Biochemist: The target is SH3 domain-binding glutamic acid-rich-like protein 3: MSGLRVYSTSVTGSREIKSQQSEVTRILDGKRIQYQLVDISQDNALRDEMRTLAGNPKATPPQIVNGDHYCGDYELFVEAVEQNTLQEFLKLA

The starting nanobody, numbered sequentially, is: QVQLQESGGGLVQAGGSLRLSCAASGNLASIYYVGWYRQAPGKEREFVAAINGNGFTNYADSVKGRFTISRDNAKNTVYLQMNSLKPEDTAVYYCASGPGGYWGQGTQVTVSS

In silico complex, binder last:
């Protein structure tokens, strides 16, 4: 079972964050890749966890992890899609 | 399969110190994220501190400057050094490899005034 998680926020004033996290989930849904959506607006602990996983105290959604391995942020995700390396980026078989 | 087990809790007076241990049953170096969380009676579980595989640490504002998380891969243990303890730090403390990871029984920390 995949441990793929996408850290997101349902409460944000940032059009950039809304657009980026929507694009990530749209692409994953379209490719039928299973993932858990983690909403950091529900709990400050989730934001701190996301930032610790990313190794960046200012990290913002979306952030992608598989199990306890950090995959990357929006820009790295889009690059992986463009290069047709998404499976490797997500740490999938 | 690596599991995490908490220890080191106890009763301590306000202003005192405790060191919690999070022992891995296997190779801690293979676990990228270890976080400490706590839950007081009637409250939701909250983040305390975390450390990743590269040594990056993060702390909740309420404990910053008082608590220190550290990682000793040779001893397969993550420590939480808790100084200047306050009654509001009273809780069951848990370590875990993330929200989807294993959560142990926890270790009780009680800070008397």
């Amino acid at each position: 079972m995949s441990g793929l998680r996408v850290y997101s926020t349902s409460v944000t004033g940032s059009r950039e964050i809304k657009s980026q996290q929507s694009e990530v989930t749209r692409i994953l849904d379209g490719k039928r890749i299973q993932y858990q959506l983690v909403d950091i607006s529900q709990d400050n602990a989730l934001r701190d966890e996301m930032r610790t996983l990313a190794g960046n105290p200012k990290a913002t959604p979306p952030q992608i992890v598989n199990g306890d391995h950090y995959c990357g942020d929006y820009e790295l995700f889009v690059e992986a899609v463009e290069q047709n390396t998404l499976q490797e980026f997500l740490k999938l078989a | 399969q690596v599991q995490l087990q908490e220890s080191g809790g106890g009763l301590v007076q306000a202003g005192g110190s405790l060191r919690l241990s999070c022992a891995a049953s296997g190779n801690l170096a293979s676990i990228y994220y270890v976080g400490w969380y706590r839950q007081a009676p009637g409250k939701e579980r909250e983040f305390v501190a975390a450390i990743n595989g590269n040594g990056f640490t993060n702390y909740a504002d309420s404990v910053k400057g008082r608590f220190t998380i550290s990682r000793d891969n040779a001893k397969n243990t993550v420590y939480l050094q808790m100084n200047s303890l306050k009654p509001e730090d009273t809780a069951v403390y848990y370590c875990a490899s993330g929200p989807g990871g294993y959560w142990g029984q926890g270790t009780q920390v009680t800070v008397s005034s």

Structural biologist: All the structures and changes in binding we discuss are computed, not measured.

Biochemist: The first mutant combines I31L and Y32N in CDR1 with G100L in CDR3. How does it fare?

Structural biologist: It ranks higher and becomes the running best. Asn32 gives up tyrosine's hydrogen bond to the backbone of the target's Leu53 but makes one to the backbone of Asp68. Leu100 reaches the target's Leu46, where glycine made no lasting contact, while Leu31, like isoleucine, only grazes Asp68. The nanobody's Tyr37 loses its hydrogen bond to Glu49. New nonpolar contact may help, but no substitution can be credited separately.

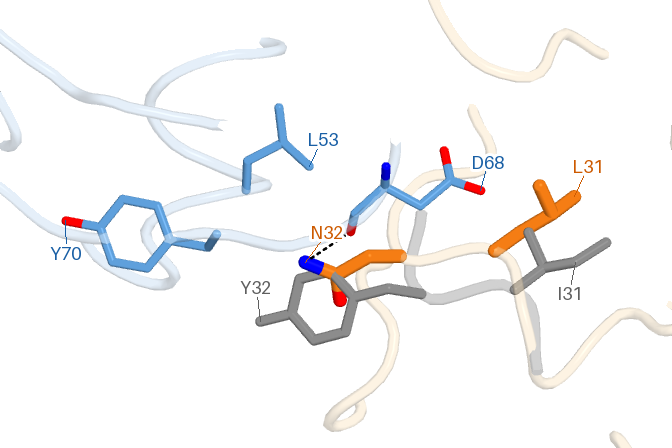
Y32N and I31L beside target Leu53, Asp68 and Tyr70, with old side chains gray, new ones orange and target residues blue. Throughout, dashed lines are the polar contacts of just the one model drawn; the text goes by what most predictions agree on, which may be fewer bonds.

Biochemist: What about adding Y33F, N52L and P99A, one in each CDR?

Structural biologist: The modelled interface improves, and all three carry forward. Phe33 keeps tyrosine's contacts with the target's Glu49, Thr52 and Leu53, and adds contact and a backbone hydrogen bond with Asp68. The nanobody's Leu52 trades a hydrogen bond for nonpolar contact spanning Thr52 and Leu53. Ala99 loses proline's packing but, having a backbone NH, can hydrogen-bond to Glu49. Framework Arg45 also gains a salt bridge to the target's Asp43. Together, the changes suggest this helix welcomes hydrophobic cover.

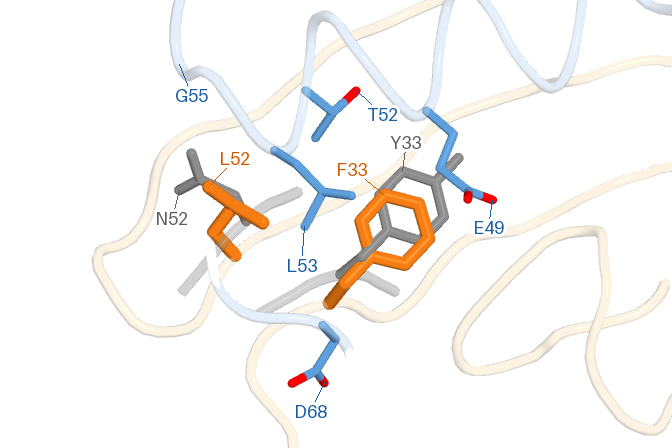
Y33F and N52L with target Glu49, Thr52, Leu53, Gly55 and Asp68.

Biochemist: And F33E alone?

Structural biologist: That mutant ranks far lower, with no reliable placement on the target. Phe33 lies between the target's Glu49 and Asp68, so glutamate probably brings charge repulsion as well as removing the ring that covers Leu53.

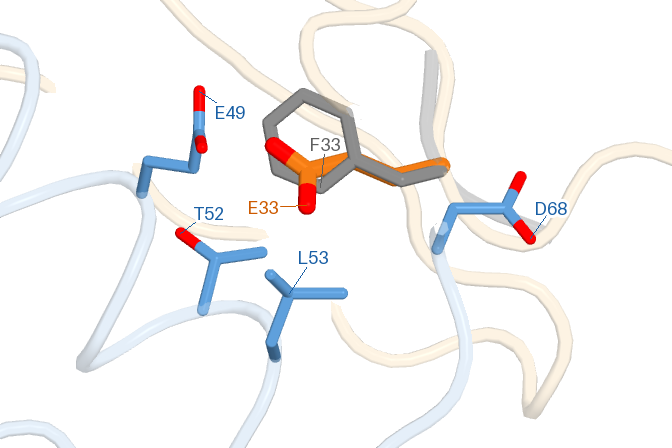
F33E laid onto the earlier pose, with target Glu49, Thr52, Leu53 and Asp68.

Biochemist: Next come N58R in CDR2, and S97Q and G98W in CDR3.

Structural biologist: The modelled interface deteriorates sharply, leaving the binding mode uncertain. Asn58 had hydrogen-bonded to the target's Thr52, while Ser97 and Gly98 merely brushed Asp68 and Glu49. All three replacements are larger, so crowding is plausible.

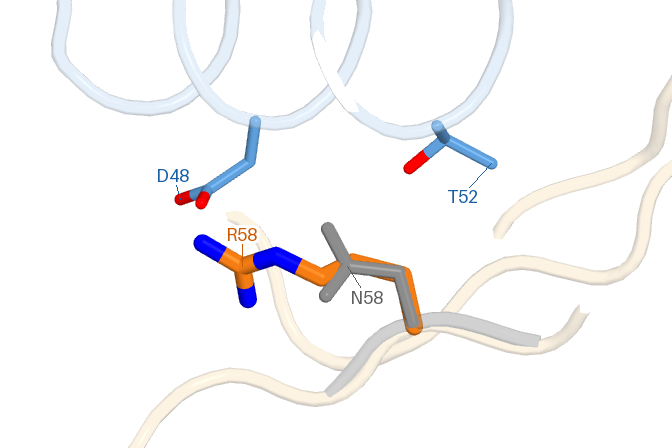
N58R laid onto the earlier pose, with target Asp48 and Thr52.

Biochemist: How do N32G, N58F and L100F do together?

Structural biologist: They rank far lower, and no dependable complex emerges. Glycine and phenylalanine cannot make the side-chain hydrogen bonds that Asn32 and Asn58 offer the target's Asp68 and Thr52. Phe100 also puts a ring where leucine met the target's Val38 and Leu46.

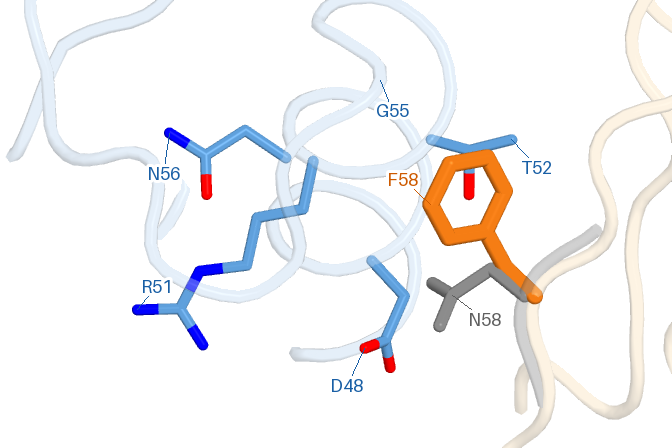
N58F laid onto the earlier pose, with target Asp48, Arg51, Thr52, Gly55 and Asn56.

Biochemist: Suppose we take L31H, N58L and A99K.

Structural biologist: Again the ranking is far lower, without a trustworthy pose. Leucine at 58 cannot hydrogen-bond to the target's Thr52. Lysine might seem suited to the target's Glu49, but Ala99 bonds there through its backbone, and a long side chain may not fit. Leu31 had little contact to lose.

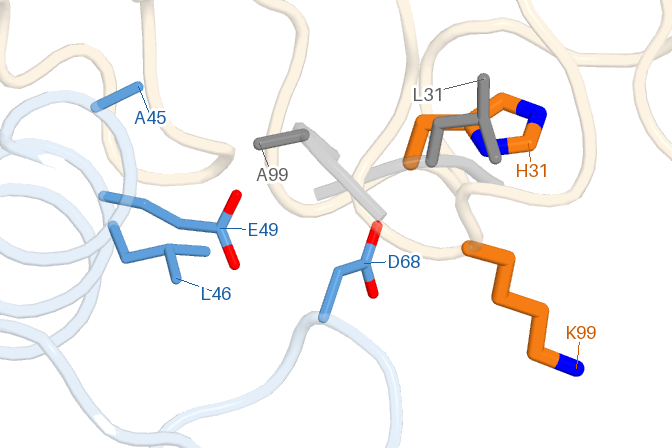
A99K and L31H laid onto the earlier pose, with target Ala45, Leu46, Glu49 and Asp68.

Biochemist: What does S97P do by itself?

Structural biologist: The ranking is essentially unchanged, so serine stays. Ser97 only skims the target's Asp68 and proline makes no persistent contact, suggesting this position contributes little directly.

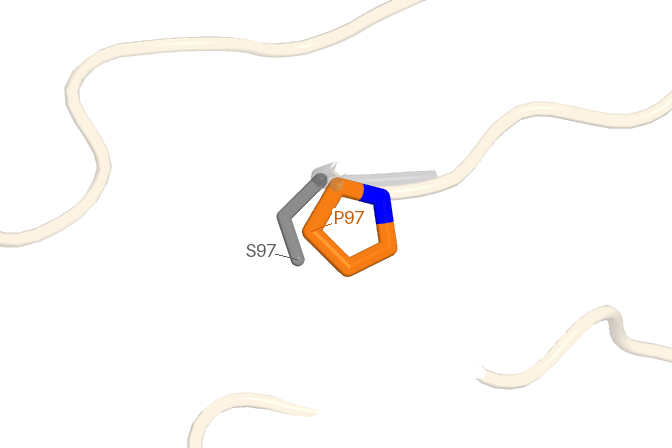
S97P, with no target residue close enough to be drawn.

Biochemist: Then L31N, F33Y and F56L?

Structural biologist: This mutant ranks about level and is not kept. The nanobody repositions: Asn31 now meets the target's Arg5 and Gly67 and hydrogen-bonds to Glu49, while CDR2 backbone groups take over bonding to Asp68 from Asn32. Tyr33 retains only Glu49 and Thr52, and Leu56 loses phenylalanine's contacts with Thr52 and Gly55. Gains and losses appear to cancel.

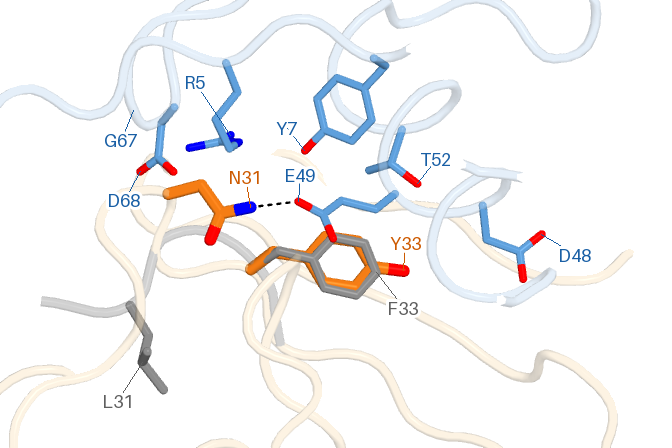
F33Y and L31N, with the old binder laid onto the new pose, near target Arg5, Tyr7, Asp48, Glu49, Thr52, Gly67 and Asp68.

Biochemist: What happens with F33M, L52T and N58S?

Structural biologist: The modelled interface deteriorates badly, and the placement becomes unreliable. All three original residues touch the target's Thr52. Replacing a ring with a flexible chain and shortening two other side chains probably leaves that patch poorly covered.

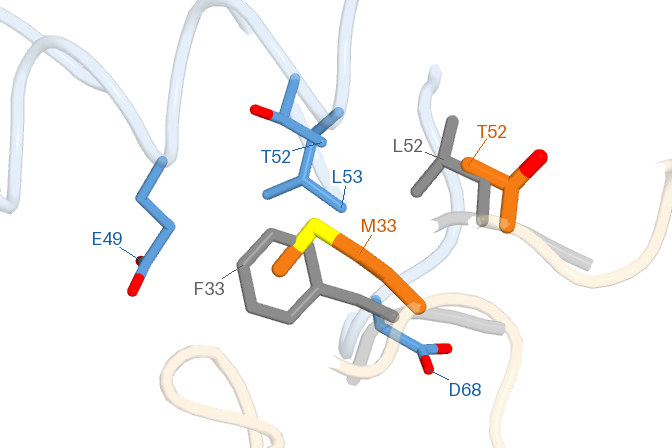
F33M and L52T with target Glu49, Thr52, Leu53 and Asp68.

Biochemist: And L31D, N32H and L100T?

Structural biologist: Far lower in the ranking, with no convincing complex. Asp31 would put negative charge near the target's Asp68, histidine may not reproduce Asn32's bonding there, and threonine offers Val38 and Leu46 less nonpolar surface. Any of these could be responsible.

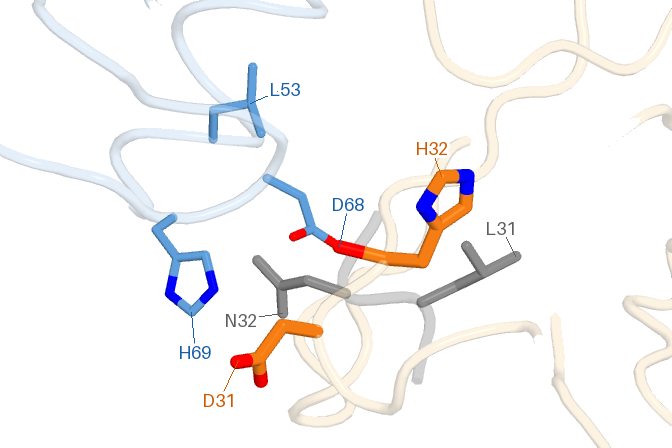
N32H and L31D with target Leu53, Asp68 and His69.

Biochemist: How about N32K, S97T and G98V?

Structural biologist: They too rank much lower and give no settled pose. Lysine could complement the target's Asp68 in charge, but it replaces a short amide that bonds to that residue's backbone. Branched side chains at the previously peripheral 97 and 98 might also strain CDR3.

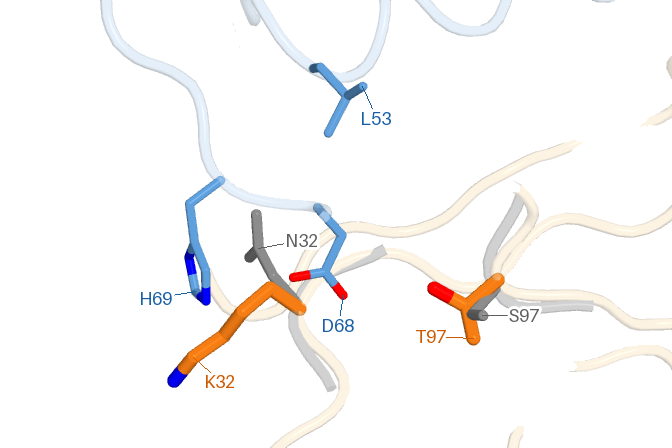
N32K and S97T laid onto the earlier pose, with target Leu53, Asp68 and His69.

Biochemist: What if N58R is the only substitution?

Structural biologist: It ranks far lower. Arg58 still touches the target's Thr52 and reaches Pro57, but the hydrogen bond disappears, as does contact between the nanobody's Ala50 and Thr52. Every mutant replacing Asn58 has fared poorly, and this isolated case suggests its compact hydrogen bond matters.

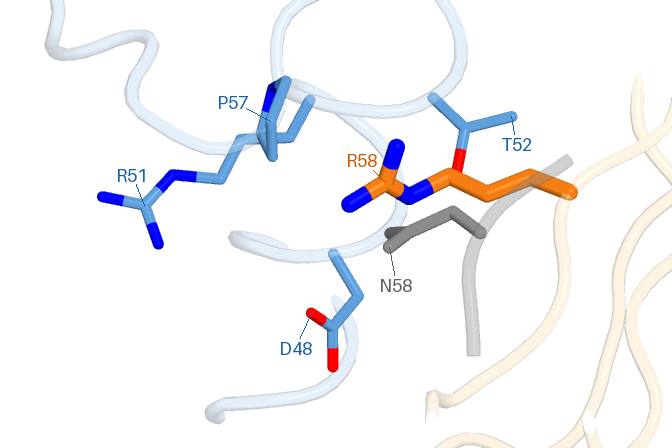
N58R with target Asp48, Arg51, Thr52 and Pro57.

Biochemist: And F56Y, in CDR2?

Structural biologist: The modelled interface improves, making this the running best. Tyr56 rests against the target's Thr52 and Gly55 just as phenylalanine did, so the contacts do not explain the gain.

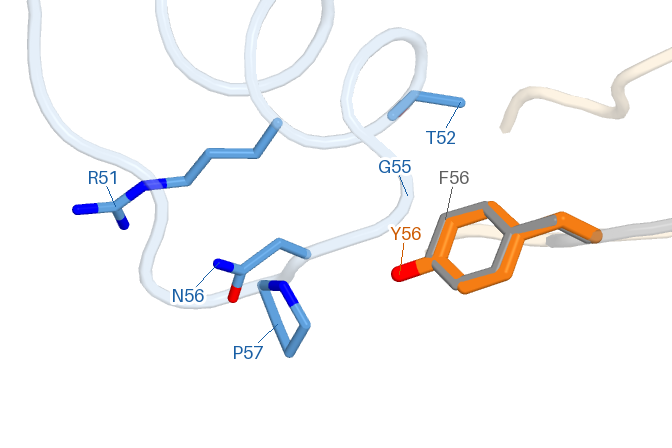
F56Y with target Arg51, Thr52, Gly55, Asn56 and Pro57.

Biochemist: What comes of N32V?

Structural biologist: A large deterioration in the modelled interface. Valine touches the target's Gly67 and Asp68 but loses Asn32's hydrogen bonds and its contact with His69. The nanobody moves, and its Phe33 lets go of Leu53 and Asp68. Although the nanobody's Asn54 picks up Asp68, Asn32 seems to be the better anchor.

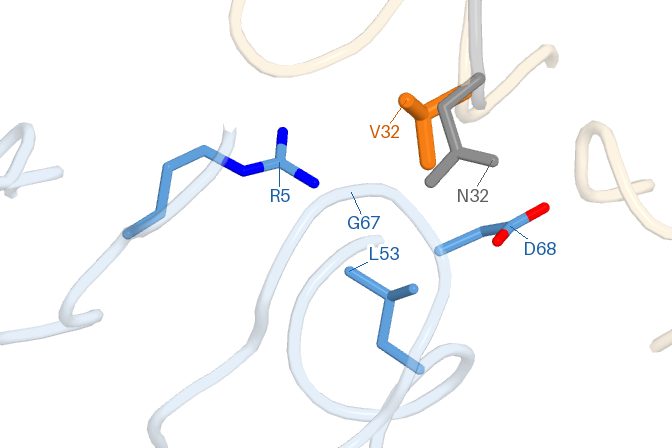
N32V, with the old binder laid onto the new pose, near target Arg5, Leu53, Gly67 and Asp68.

Biochemist: How does G98S compare?

Structural biologist: It ranks higher and is carried forward. Glycine scarcely reached the target's Glu49, whereas serine hydrogen-bonds to it. The neighbouring CDR3 residues change partners: Ala99 leaves Glu49 for Asp68 and a backbone bond to Arg5, and Leu100 moves from Leu46 to Gly67 and Asp68. A small hydroxyl group apparently suits the carboxylate without crowding it.

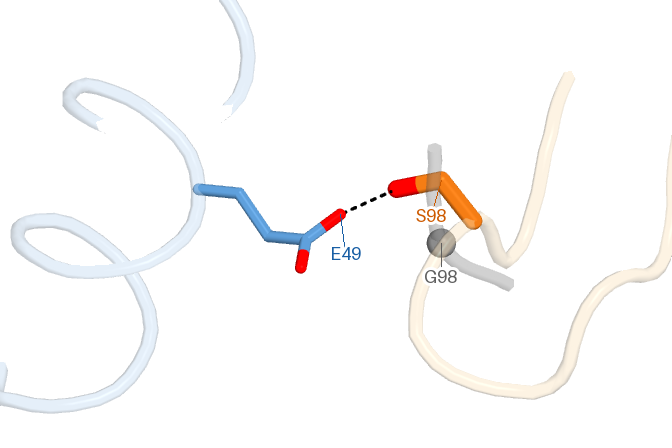
G98S with target Glu49.

Biochemist: What about F33R?

Structural biologist: The ranking falls a long way, and the nanobody has no reliable position. Arginine looks complementary to the target's Glu49 and Asp68, yet fares poorly, like glutamate. That suggests position 33 needs a ring against Thr52 and Leu53 more than either charge.

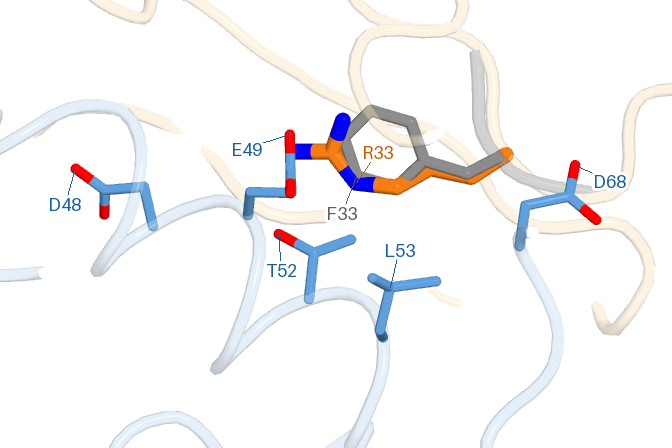
F33R laid onto the earlier pose, with target Asp48, Glu49, Thr52, Leu53 and Asp68.

Biochemist: And A99W?

Structural biologist: It ranks lower. Trp99 lies against the target's Asp43, Ala45 and Leu46, and its backbone bonds to Glu49 instead of Arg5. However, Ser98 loses its bond to Glu49, Leu100 returns to Val38 and Leu46, and framework Tyr37 leaves Ala45. The bulk seems to undo the arrangement that Ser98 brought.

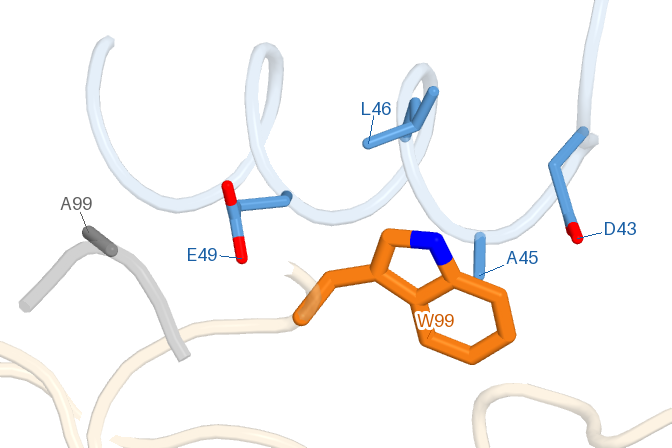
A99W, with the old binder laid onto the new pose, near target Asp43, Ala45, Leu46 and Glu49.

Biochemist: What does Y56R do?

Structural biologist: The modelled interface deteriorates greatly. Arginine replaces the ring's contacts with hydrogen bonds to the backbone of the target's Thr52 and Leu53, but the nanobody is displaced and Asn32 loses its hold on Asp68 and His69. The new bonds apparently fail to compensate.

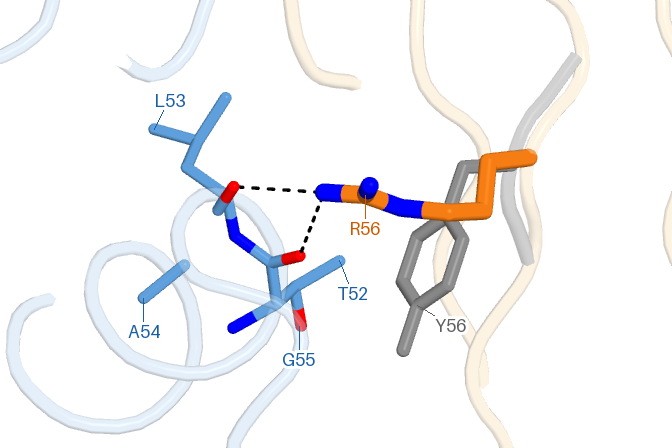
Y56R, with the old binder laid onto the new pose, near target Thr52, Leu53, Ala54 and Gly55.

Biochemist: Which design is best overall?

Structural biologist: The one carrying I31L, Y32N, Y33F, N52L, F56Y, G98S, P99A and G100L. It ranks far higher than the start, and its interface is predicted with confidence: QVQLQESGGGLVQAGGSLRLSCAASGNLASLNFVGWYRQAPGKEREFVAAILGNGYTNYADSVKGRFTISRDNAKNTVYLQMNSLKPEDTAVYYCASSALGYWGQGTQVTVSS

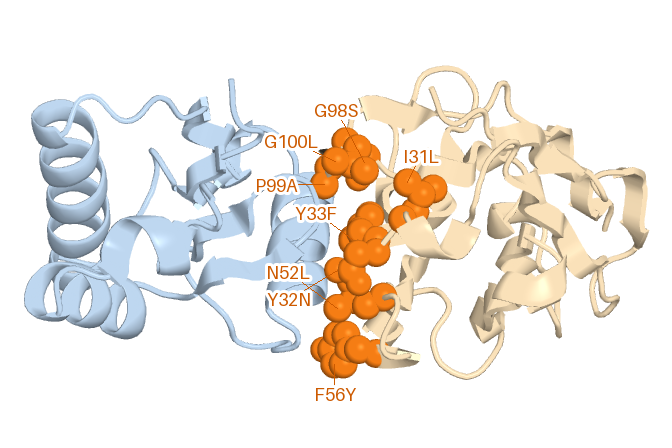
The final complex, with the target pale blue, the nanobody pale orange and side chains that differ from the start as orange spheres.

Biochemist: So what does this target want from a binder?

Structural biologist: The predictions favor hydrophobic cover over the target's helical Thr52 and Leu53, bordered by short, uncharged hydrogen-bonding groups. On the nanobody, Phe33 and Leu52 supply the cover, with Tyr56 extending it to Gly55. Asn32 bonds to the target's Asp68 loop, Asn58 to Thr52, and Ser98 to Glu49. A small residue at 99 and leucine at 100 fit beside Asp68, while framework Arg45 pairs with Asp43, and Tyr37 and Phe47 meet Ala45. Positions 31 and 97 contribute little direct contact.

The predictions disfavor either charge at 33, arginine at 56 or 58, valine at 32 and tryptophan at 99. Despite the acidic residues at this site, no mutant that adds a positive charge ranks higher, so fit and hydrogen-bond geometry look like better guides than charge alone.